# An antibody Fv against the helical face of a DUF1824 protein

## The starting complex

The starting design is a 224-residue antibody Fv that sits on a mostly helical surface of a DUF1824 family protein from Oscillatoria sp. SIO1A7. All structures and binding outcomes here are predictions, with no experimental measurement behind them.

Target, possibly one domain of the protein: MTLTKDIATATESDQCPSDVNNFTTTIKRVLELLELEEEDDYGILKPTEYAFQTAMQLVLEAYEIMGNRFPRGSTCTDEQGGISITWQSKQPKRAVILFCPCSPEKPAYIYRDTQDDHGSEDVIFSSTLAGALAAFSSA

Starting design: VH: EVQLQQSGAELVKAGASVKLSCPASGLLFLVFLIHWVKQRPEQGLEWIGRIAPLLGTTKFDPKFQGKATITADTSSNTAYLQLSSLTSEDTAVYYCARGFVGPLQYWGQGTTLTVSS VL: DIQMTQSSSSFSVSLGDRVTITCKATEDVKYALAWYQQKPGSAPRLLISGASNLFTGVPSRFSGSGSGKDYTLSITSLQTEDVATYYCQQSYSDILTFGGGTKLEIK

Co-folded model of the target and the binder:
């Protein structure tokens, strides 16, 4: 994962040149996880089918709500076959992390973090994700 | 909800090649994998392969290596299946379907290919 | 690659029956198992994903279960529109494979 660095305002989400680039970059990063090896010495690398479906569905539906306001996300896997997608900014300091678990035993959820506020929320509907991401698109 | 609208039936001579098309909406084309599935008359389903249009990467069942080529054109939001050196064994219905790694969530109506001698 | 076997190619069933269709994989597919319904002249329709998750719009009389190598599709209170061929499919491997299908026929 590579973040674009800039002095006060430089992030990938701050410099969206077209209405599709942030979304297609985020989707590309999720899809690239298909190319991972299934496991290494530390655990499962390749996300499970459930995690992929959850991540792709939620991101697609949030983009359908937000359009060109959709910010650029960064992806990671976890040791259990889940996917996380992180959106963040530094000024103001915000982070939203979508967690797509490896299996349906628990729902996907978001974690919000600012210096003064922390919270998590199950993502029953994609509007929950779009609502959380709206803060990144106020330019 | 929206089915993939595949091209119409094809009648093609043995030895020739054919290219079947599977257009999709632009956003759906970028987000999902496009899979191709073969079904011979009165027989089961055979997965041929898939493409990730945004990456351009493909995977194939080894049984179709050298027979099938899958491509995507992101400017027209269309995936294609090309079959070469056609024989009577290639007479089948060919479905495109969209999904991710696993479940094929939405299917086209299928294109019937008939290979004549 | 992973082979999928549906031991019964057909069942004769009566309306209102509970029907169980089985699917066996040559390797543990870790719940990456889908079920499809196909009626003559139509494309397949996804019923179940992830071994047990009902797809949107599928009636609740359909259910899936299983683990490891052994999976089942159950239909309770069989209805006339359930007369079809049913396929399982694994997606644990990069090479997707289908079972041979199980056809339901009303007696």
């Amino acid at each position: 994962m590579t973040l674009t660095k800039d002095i006060a305002t430089a992030t990938e989400s701050d410099q969206c040149p077209s209405d599709v680039n942030n979304f297609t970059t985020t989707i590309k990063r999720v899809l690239e996880l298909l190319e991972l090896e299934e496991e290494d010495d530390y655990g499962i690398l390749k996300p499970t089918e459930y995690a992929f479906q959850t991540a792709m569905q939620l991101v697609l539906e949030a983009y359908e709500i937000m359009g060109n306001r959709f910010p650029r996300g960064s992806t990671c896997t976890d040791e259990q076959g889940g996917i996380s997608i992180t959106w963040q900014s530094k000024q103001p300091k915000r982070a939203v992390i979508l967690f797509c678990p490896c299996s349906p035993e628990k729902p996907a959820y978001i974690y919000r973090d600012t210096q003064d506020d922390h919270g998590s929320e199950d993502v029953i509907f994609s509007s929950t994700l779009a609502g959380a991401l709206a803060a990144f698109s106020s330019a | 909800e929206v089915q993939l609208q595949q091209s119409g039936a094809e009648l093609v001579k043995a030895g020739a090649s054919v290219k079947l098309s599977c257009p999709a909406s632009g956003l759906l084309f970028l987000v999902f994998l496009i899979h191709w599935v073969k079904q011979r008359p009165e027989q089961g389903l055979e997965w041929i392969g898939r493409i990730a249009p945004l990456l351009g990467t493909t995977k194939f069942d080894p049984k179709f290596q050298g027979k099938a080529t899958i491509t995507a054109d992101t400017s027209s939001n269309t995936a294609y299946l090309q079959l070469s050196s056609l024989t009577s064994e290639d007479t089948a219905v060919y479905y495109c379907a969209r999904g991710f790694v696993g479940p094929l969530q939405y299917w086209g109506q299928g294109t019937t290919l008939t290979v004549s001698s | 690659d992973i082979q999928m076997t549906q031991s019964s190619s057909s069942f004769s069933v009566s309306l209102g029956d509970r029907v169980t269709i089985t699917c066996k994989a040559t390797e543990d597919v870790k719940y990456a198992l889908a079920w499809y319904q196909q009626k003559p002249g139509s494309a397949p329709r996804l019923l179940i994903s992830g071994a047990s998750n009902l797809f949107t719009g599928v009636p609740s009389r359909f259910s899936g279960s299983g683990s490891g190598k052994d999976y089942t599709l159950s239909i309770t209170s069989l209805q006339t529109e359930d007369v079809a061929t049913y396929y399982c499919q694994q997606s644990y491997s990069d090479i997707l494979t289908f079972g041979g299908g199980t056809k339901l026929e009303i007696k």

Numbering runs sequentially along each chain and follows no antibody scheme. Binder residues are marked VH or VL, and unmarked residues belong to the target.

In CDR-H1, VH Leu27 and VH Val31 lie against target Phe23 and Leu60, while VH Leu33 meets Leu34. In CDR-H2, VH Leu54 and VH Leu55 cover a helical stretch from Thr24 to Glu32. CDR-H3 reaches Leu34, Glu49, Phe52, Gln53 and Met56. VL Ser91 adds a hydrogen bond to Glu49, and VL Asp94 a salt bridge to Lys46.

Each step mutates the best design so far, called the template, and is compared with it.

## CDR-H3 and CDR-H2

Step 1 combines VH F100L and VH V101I in CDR-H3, and the variant shows no predicted gain or loss in binding. VH Leu100 keeps the phenylalanine's contacts with Gln53 and Met56 and adds Phe52. VH Ile101 keeps the valine's contacts with Leu34 and Phe52 and adds Glu49. Elsewhere, VH Leu27 leaves Phe23 and Leu60, while VH Leu28 picks up Leu60. These hydrophobic exchanges appear to redistribute packing without improving it, and neither is kept.

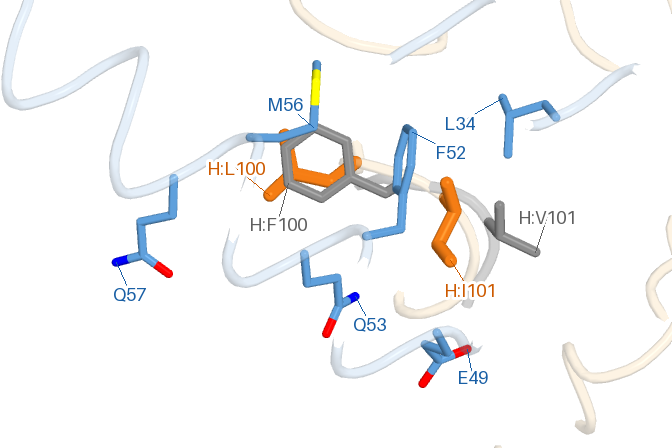
VH F100L and VH V101I, with old side chains in gray, new ones in orange, and target residues including Leu34, Phe52, Gln53 and Met56 in blue. Each close-up shows one of several predicted models, with close polar atoms joined by dashes; some don't hold up in repeat predictions, and the text doesn't count them.

For VH T57S in step 2, the model expects binding to hold. The CDR-H2 threonine only grazes Glu35, whereas serine forms a hydrogen bond to it. Such a bond may gain little because both partners can also bond to water. The template is unchanged.

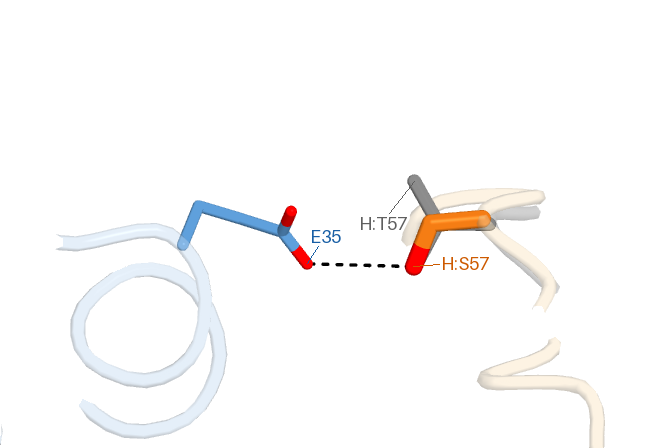
VH T57S beside target Glu35.

In the VH L55N variant of step 3, the predicted interaction is greatly weakened. VH Leu55 rests against Lys28, Leu31 and Glu32, where it can cover both the target leucine and the hydrocarbon stems of the charged residues. Asparagine is similar in size but polar, so it probably serves this surface poorly. The variant has no reliable placement on the target and is discarded.

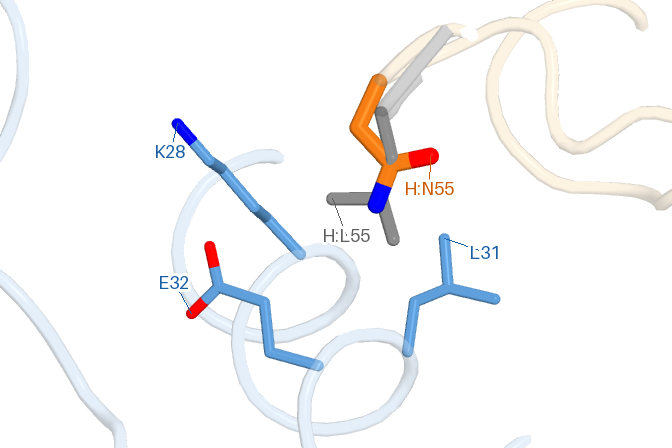
VH L55N with target Lys28, Leu31 and Glu32.

In step 4, our screen predicts that VH L55Y sharply weakens binding. The leucine's fit against Lys28, Leu31 and Glu32 gives way to an uncertain pose. Tyrosine offers ample nonpolar surface, so its bulk, flat shape or hydroxyl may be the difficulty. Leucine stays.

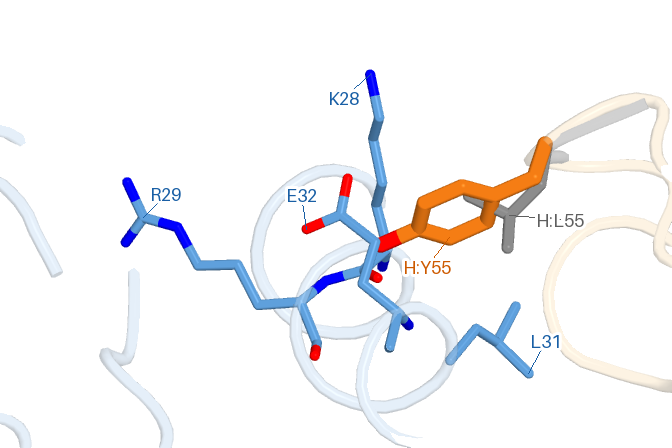
VH L55Y laid onto the template pose, near target Lys28, Arg29, Leu31 and Glu32.

The VH L54W variant of step 5 is dropped, as it is predicted to bind far worse. VH Leu54 nestles among Thr24, Ile27, Lys28 and Leu31, on successive turns of the helix. The much larger indole plausibly cannot fit there, although the variant gives no dependable structure in which to check.

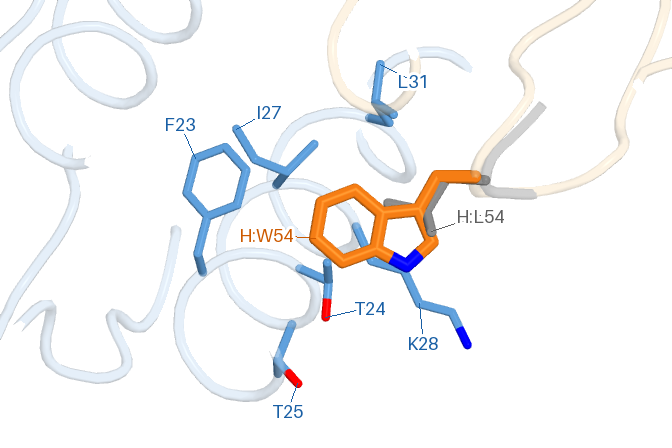
VH L54W laid onto the template pose, among target residues including Thr24, Ile27, Lys28 and Leu31.

For VH R50I in step 6, the model expects binding to fall steeply. VH Arg50 in CDR-H2 makes only marginal contact with Glu35, yet the isoleucine variant cannot be placed with confidence. So slight a contact does not explain the size of the effect. Arginine may supply a useful positive charge near the glutamate or support the surrounding loops, and it is retained.

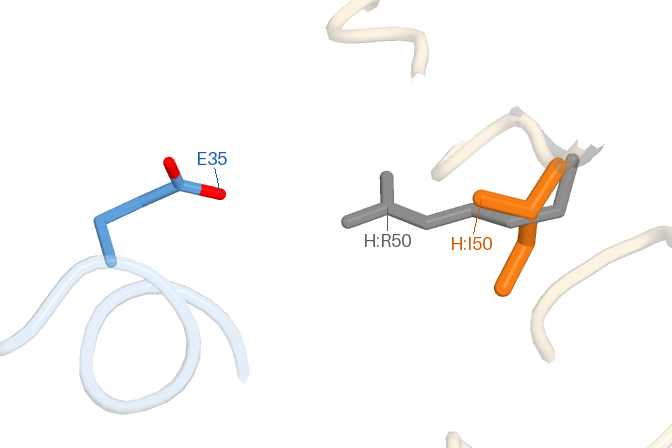
VH R50I laid onto the template pose, beside target Glu35.

Step 7 pairs VH L55Q with VL D94E, and the modelled interaction is much weaker. The mutations alter both the CDR-H2 packing against Lys28, Leu31 and Glu32 and the CDR-L3 partner of Lys46, and no clear binding mode emerges. Glutamate preserves the charge while glutamine makes a nonpolar position polar. That suggests the VH mutation as the cause, but the effects are not separated, and neither mutation is kept.

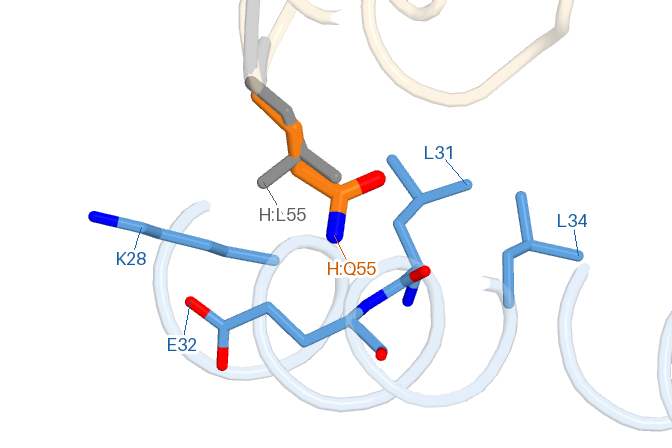
VH L55Q laid onto the template pose, with target Lys28, Leu31, Glu32 and Leu34.

## CDR-H1 and its neighbouring loops

In step 8, VH V31T is predicted to weaken binding. VH Val31 touches the hydrophobic Phe23 and Leu60. Threonine has nearly the same shape but replaces a methyl with a hydroxyl, which is probably costly to bury there. The predicted loss is smaller than those seen in CDR-H2, though the pose is again uncertain, and valine stays.

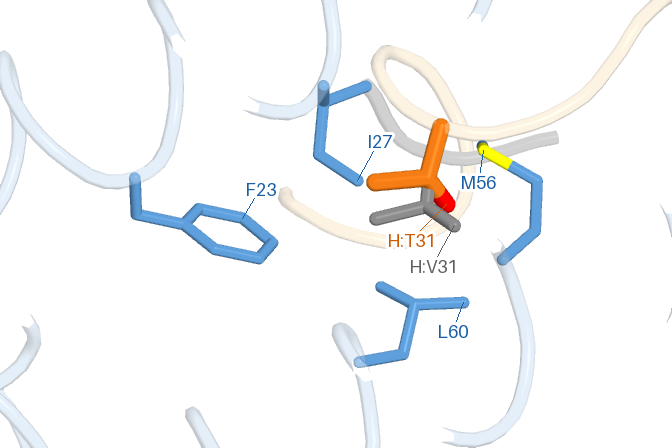
VH V31T with target Phe23, Ile27, Met56 and Leu60.

The step 9 variant, VH L54A with VH L55K, is predicted to bind far worse and is dropped. Together the CDR-H2 leucines cover Thr24, Ile27, Lys28, Leu31 and Glu32. Alanine removes much of that covering surface, and lysine would bring a positive charge near Lys28. Either could account for the lack of a credible complex.

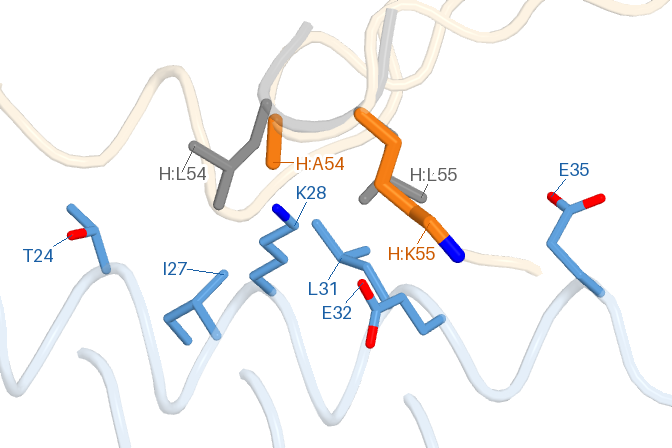
VH L54A and VH L55K laid onto the template pose, along target Thr24, Ile27, Lys28, Leu31, Glu32 and Glu35.

For VH F32Y with VH F100L in step 10, the model expects binding to rise. In CDR-H1, VH Phe32 only brushes Leu60, whereas the tyrosine packs against it. In CDR-H3, leucine keeps the contact with Met56 and exchanges packing on Gln53 for Gln57. VL Ala32 gains Glu49, while VH Leu27 loses Leu60 and VH Pro103 loses Gln53.

Better coverage of Leu60 is a plausible cause. However, neither mutation is tested alone, and VH F100L has a different partner in step 1, so the credit belongs to the pair. Both enter the template.

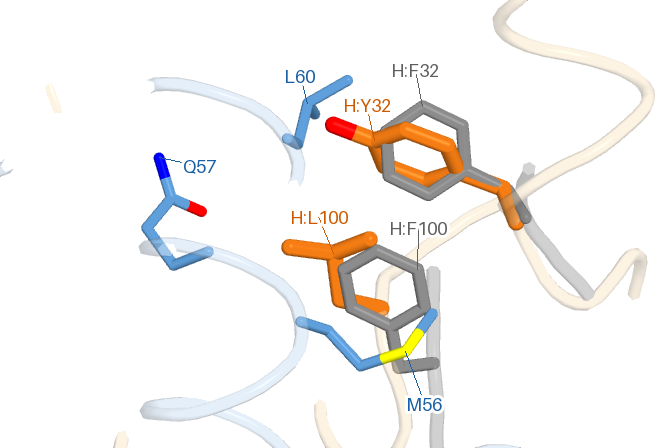
VH F32Y and VH F100L near target Met56, Gln57 and Leu60, with the earlier binder laid onto the new pose.

In the step 11 variant, VH L27F with VH V101G, the predicted interaction is strengthened. In the template, VH Leu27 contacts Phe23 and Tyr63, but the phenylalanine finds no lasting partner. VH Val101 lies against Leu34 and Phe52 and makes a backbone hydrogen bond to Gln53, whereas glycine merely skims Phe52 and Gln53.

These local losses do not explain the result. The gains lie elsewhere: VH Leu28 takes over Phe23, VH Leu55 reaches Glu35, and VH Thr57 forms a hydrogen bond to Glu35. A smaller, more flexible residue in CDR-H3 may let the Fv settle differently, but neither mutation is isolated. Both are carried forward.

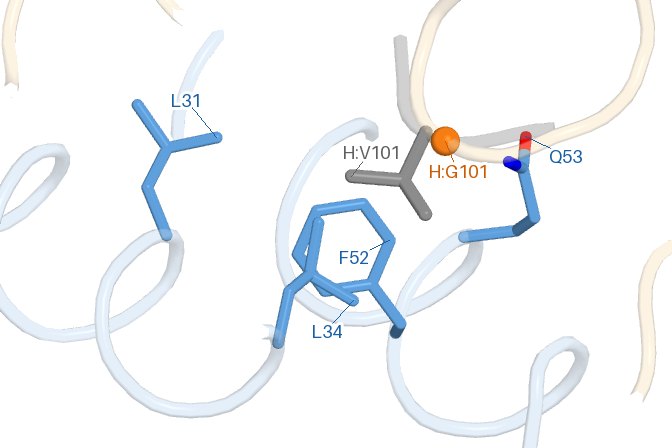
VH V101G with target Leu31, Leu34, Phe52 and Gln53.

In step 12, our screen predicts that VH L30T with VL L33K severely weakens binding. VH Leu30 in CDR-H1 contacts Ile7, and VL Leu33 in CDR-L1 scarcely reaches Glu49. The variant has no trustworthy pose. Threonine may forfeit the hydrophobic contact, or lysine may disturb its own loop, since this VL position usually points into the domain. Neither is adopted.

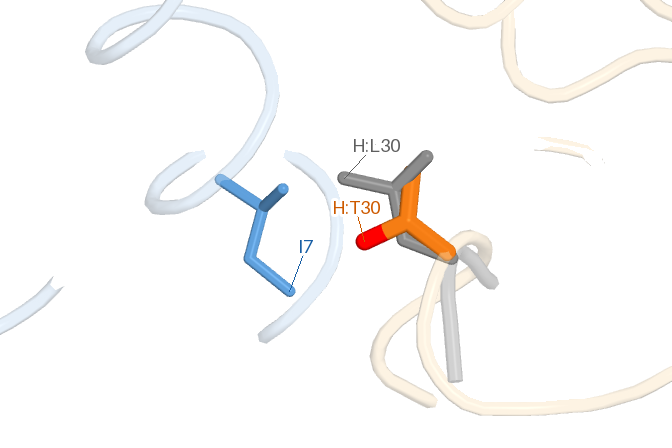
VH L30T laid onto the template pose, beside target Ile7.

## The target surface from Phe23 to Glu35

The VH A52I variant of step 13 is a keeper, predicted to bind the target better. VH Ala52 in CDR-H2 makes no consistent contact, whereas isoleucine reaches Leu31 and Leu34. VH Leu33 also regains its contact with Leu34. The larger branched side chain appears to fill a gap over these target leucines, extending the nonpolar patch beside VH Leu54 and VH Leu55. This single mutation joins the template.

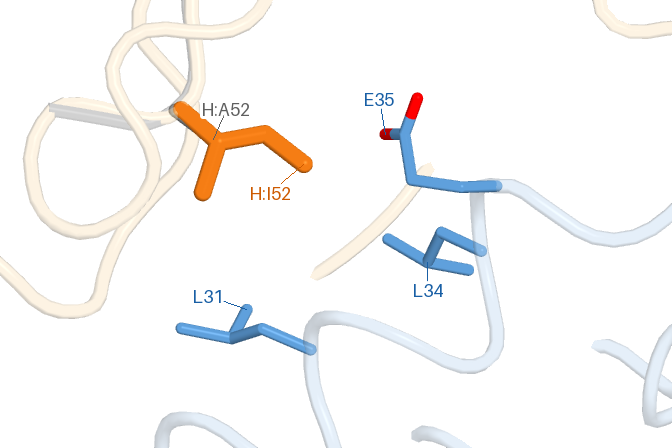
VH A52I with target Leu31, Leu34 and Glu35.

For VH L55W in step 14, the model expects a large fall in binding. Leucine still lies against Lys28, Leu31 and Glu32 in the template, and tryptophan leaves the complex poorly defined. Taken with the asparagine and tyrosine results, this suggests that the site needs a side chain both nonpolar and compact. Leucine is retained.

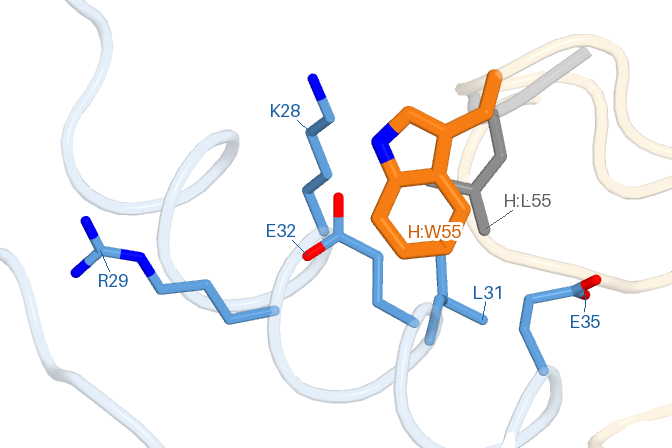
VH L55W laid onto the template pose, near target Lys28, Arg29, Leu31, Glu32 and Glu35.

In the VH L28F variant of step 15, the computed interaction is preserved. Leucine and phenylalanine at this CDR-H1 position both lie against Phe23. The ring finds no additional partner and seems to offer no advantage, so the template stands.

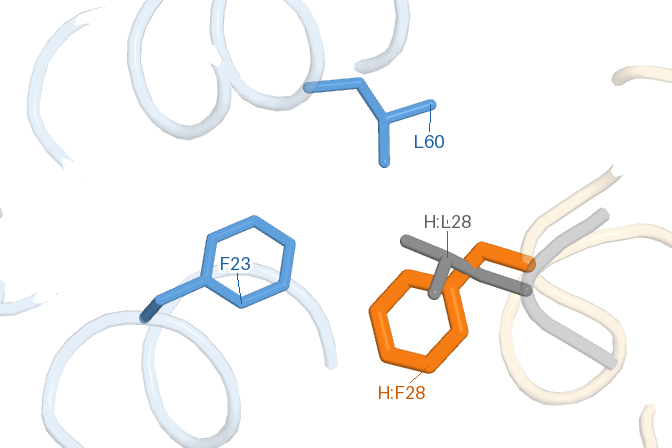
VH L28F with target Phe23 and Leu60.

In step 16, VH L28F with VH T57S is predicted to leave binding essentially unchanged. Here the phenylalanine trades the leucine's contact with Phe23 for Tyr63. Serine keeps the hydrogen bond to Glu35 but loses the threonine's packing against it, and VH Val31 gains target Leu31. The changes appear to balance, and neither mutation is kept.

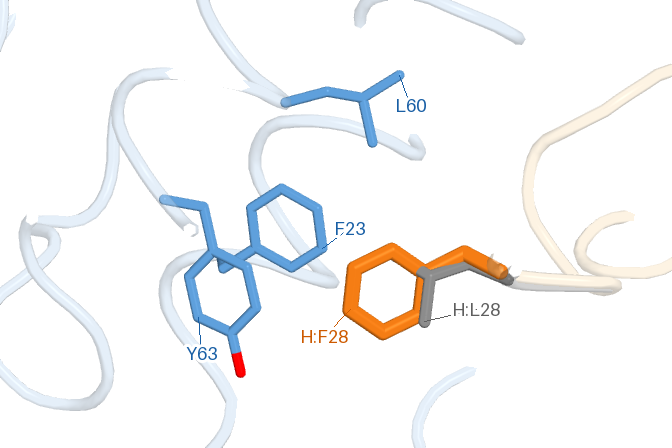
VH L28F with target Phe23, Leu60 and Tyr63.

## The whole interface

The best design is the template produced in step 13. It carries L27F, F32Y, A52I, F100L and V101G, all in VH, and is predicted to bind far better than the starting design, with a confidently modelled interface.

Final design: VH: EVQLQQSGAELVKAGASVKLSCPASGFLFLVYLIHWVKQRPEQGLEWIGRIIPLLGTTKFDPKFQGKATITADTSSNTAYLQLSSLTSEDTAVYYCARGLGGPLQYWGQGTTLTVSS VL: DIQMTQSSSSFSVSLGDRVTITCKATEDVKYALAWYQQKPGSAPRLLISGASNLFTGVPSRFSGSGSGKDYTLSITSLQTEDVATYYCQQSYSDILTFGGGTKLEIK

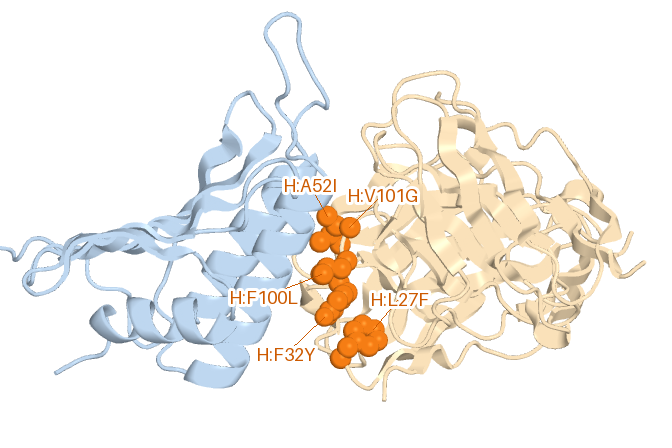
The final complex, with the target in pale blue, the binder in pale orange, and side chains that differ from the start as orange spheres.

The predictions favor medium-sized aliphatic side chains over the helix bearing Leu31 and Leu34. VH Ile52, VH Leu54 and VH Leu55 converge on Leu31, while VH Ile52 and VH Leu33 cover Leu34. Nonpolar contact continues through VH Leu28 on Phe23, VH Val31 on Ile27 and VH Leu100 on Met56, the last also making a backbone hydrogen bond to Gln53.

Around this patch, the favored design gives the target's charges suitable partners. Glu35 receives a salt bridge from VH Arg50 and a hydrogen bond from VH Thr57. Lys46 pairs with VL Asp94, and Glu49 accepts a hydrogen bond from VL Ser91, flanked by VH Pro103 and VL Ala32.

There is predicted latitude for leucine or phenylalanine at VH 28 and for threonine or serine at VH 57. Support for VH F32Y with VH F100L, and for VH L27F with VH V101G, applies only to each pair. Above all, the predictions favor keeping VH Arg50 and avoiding bulky aromatics at VH 54 and VH 55 and polar side chains at VH 31 and VH 55.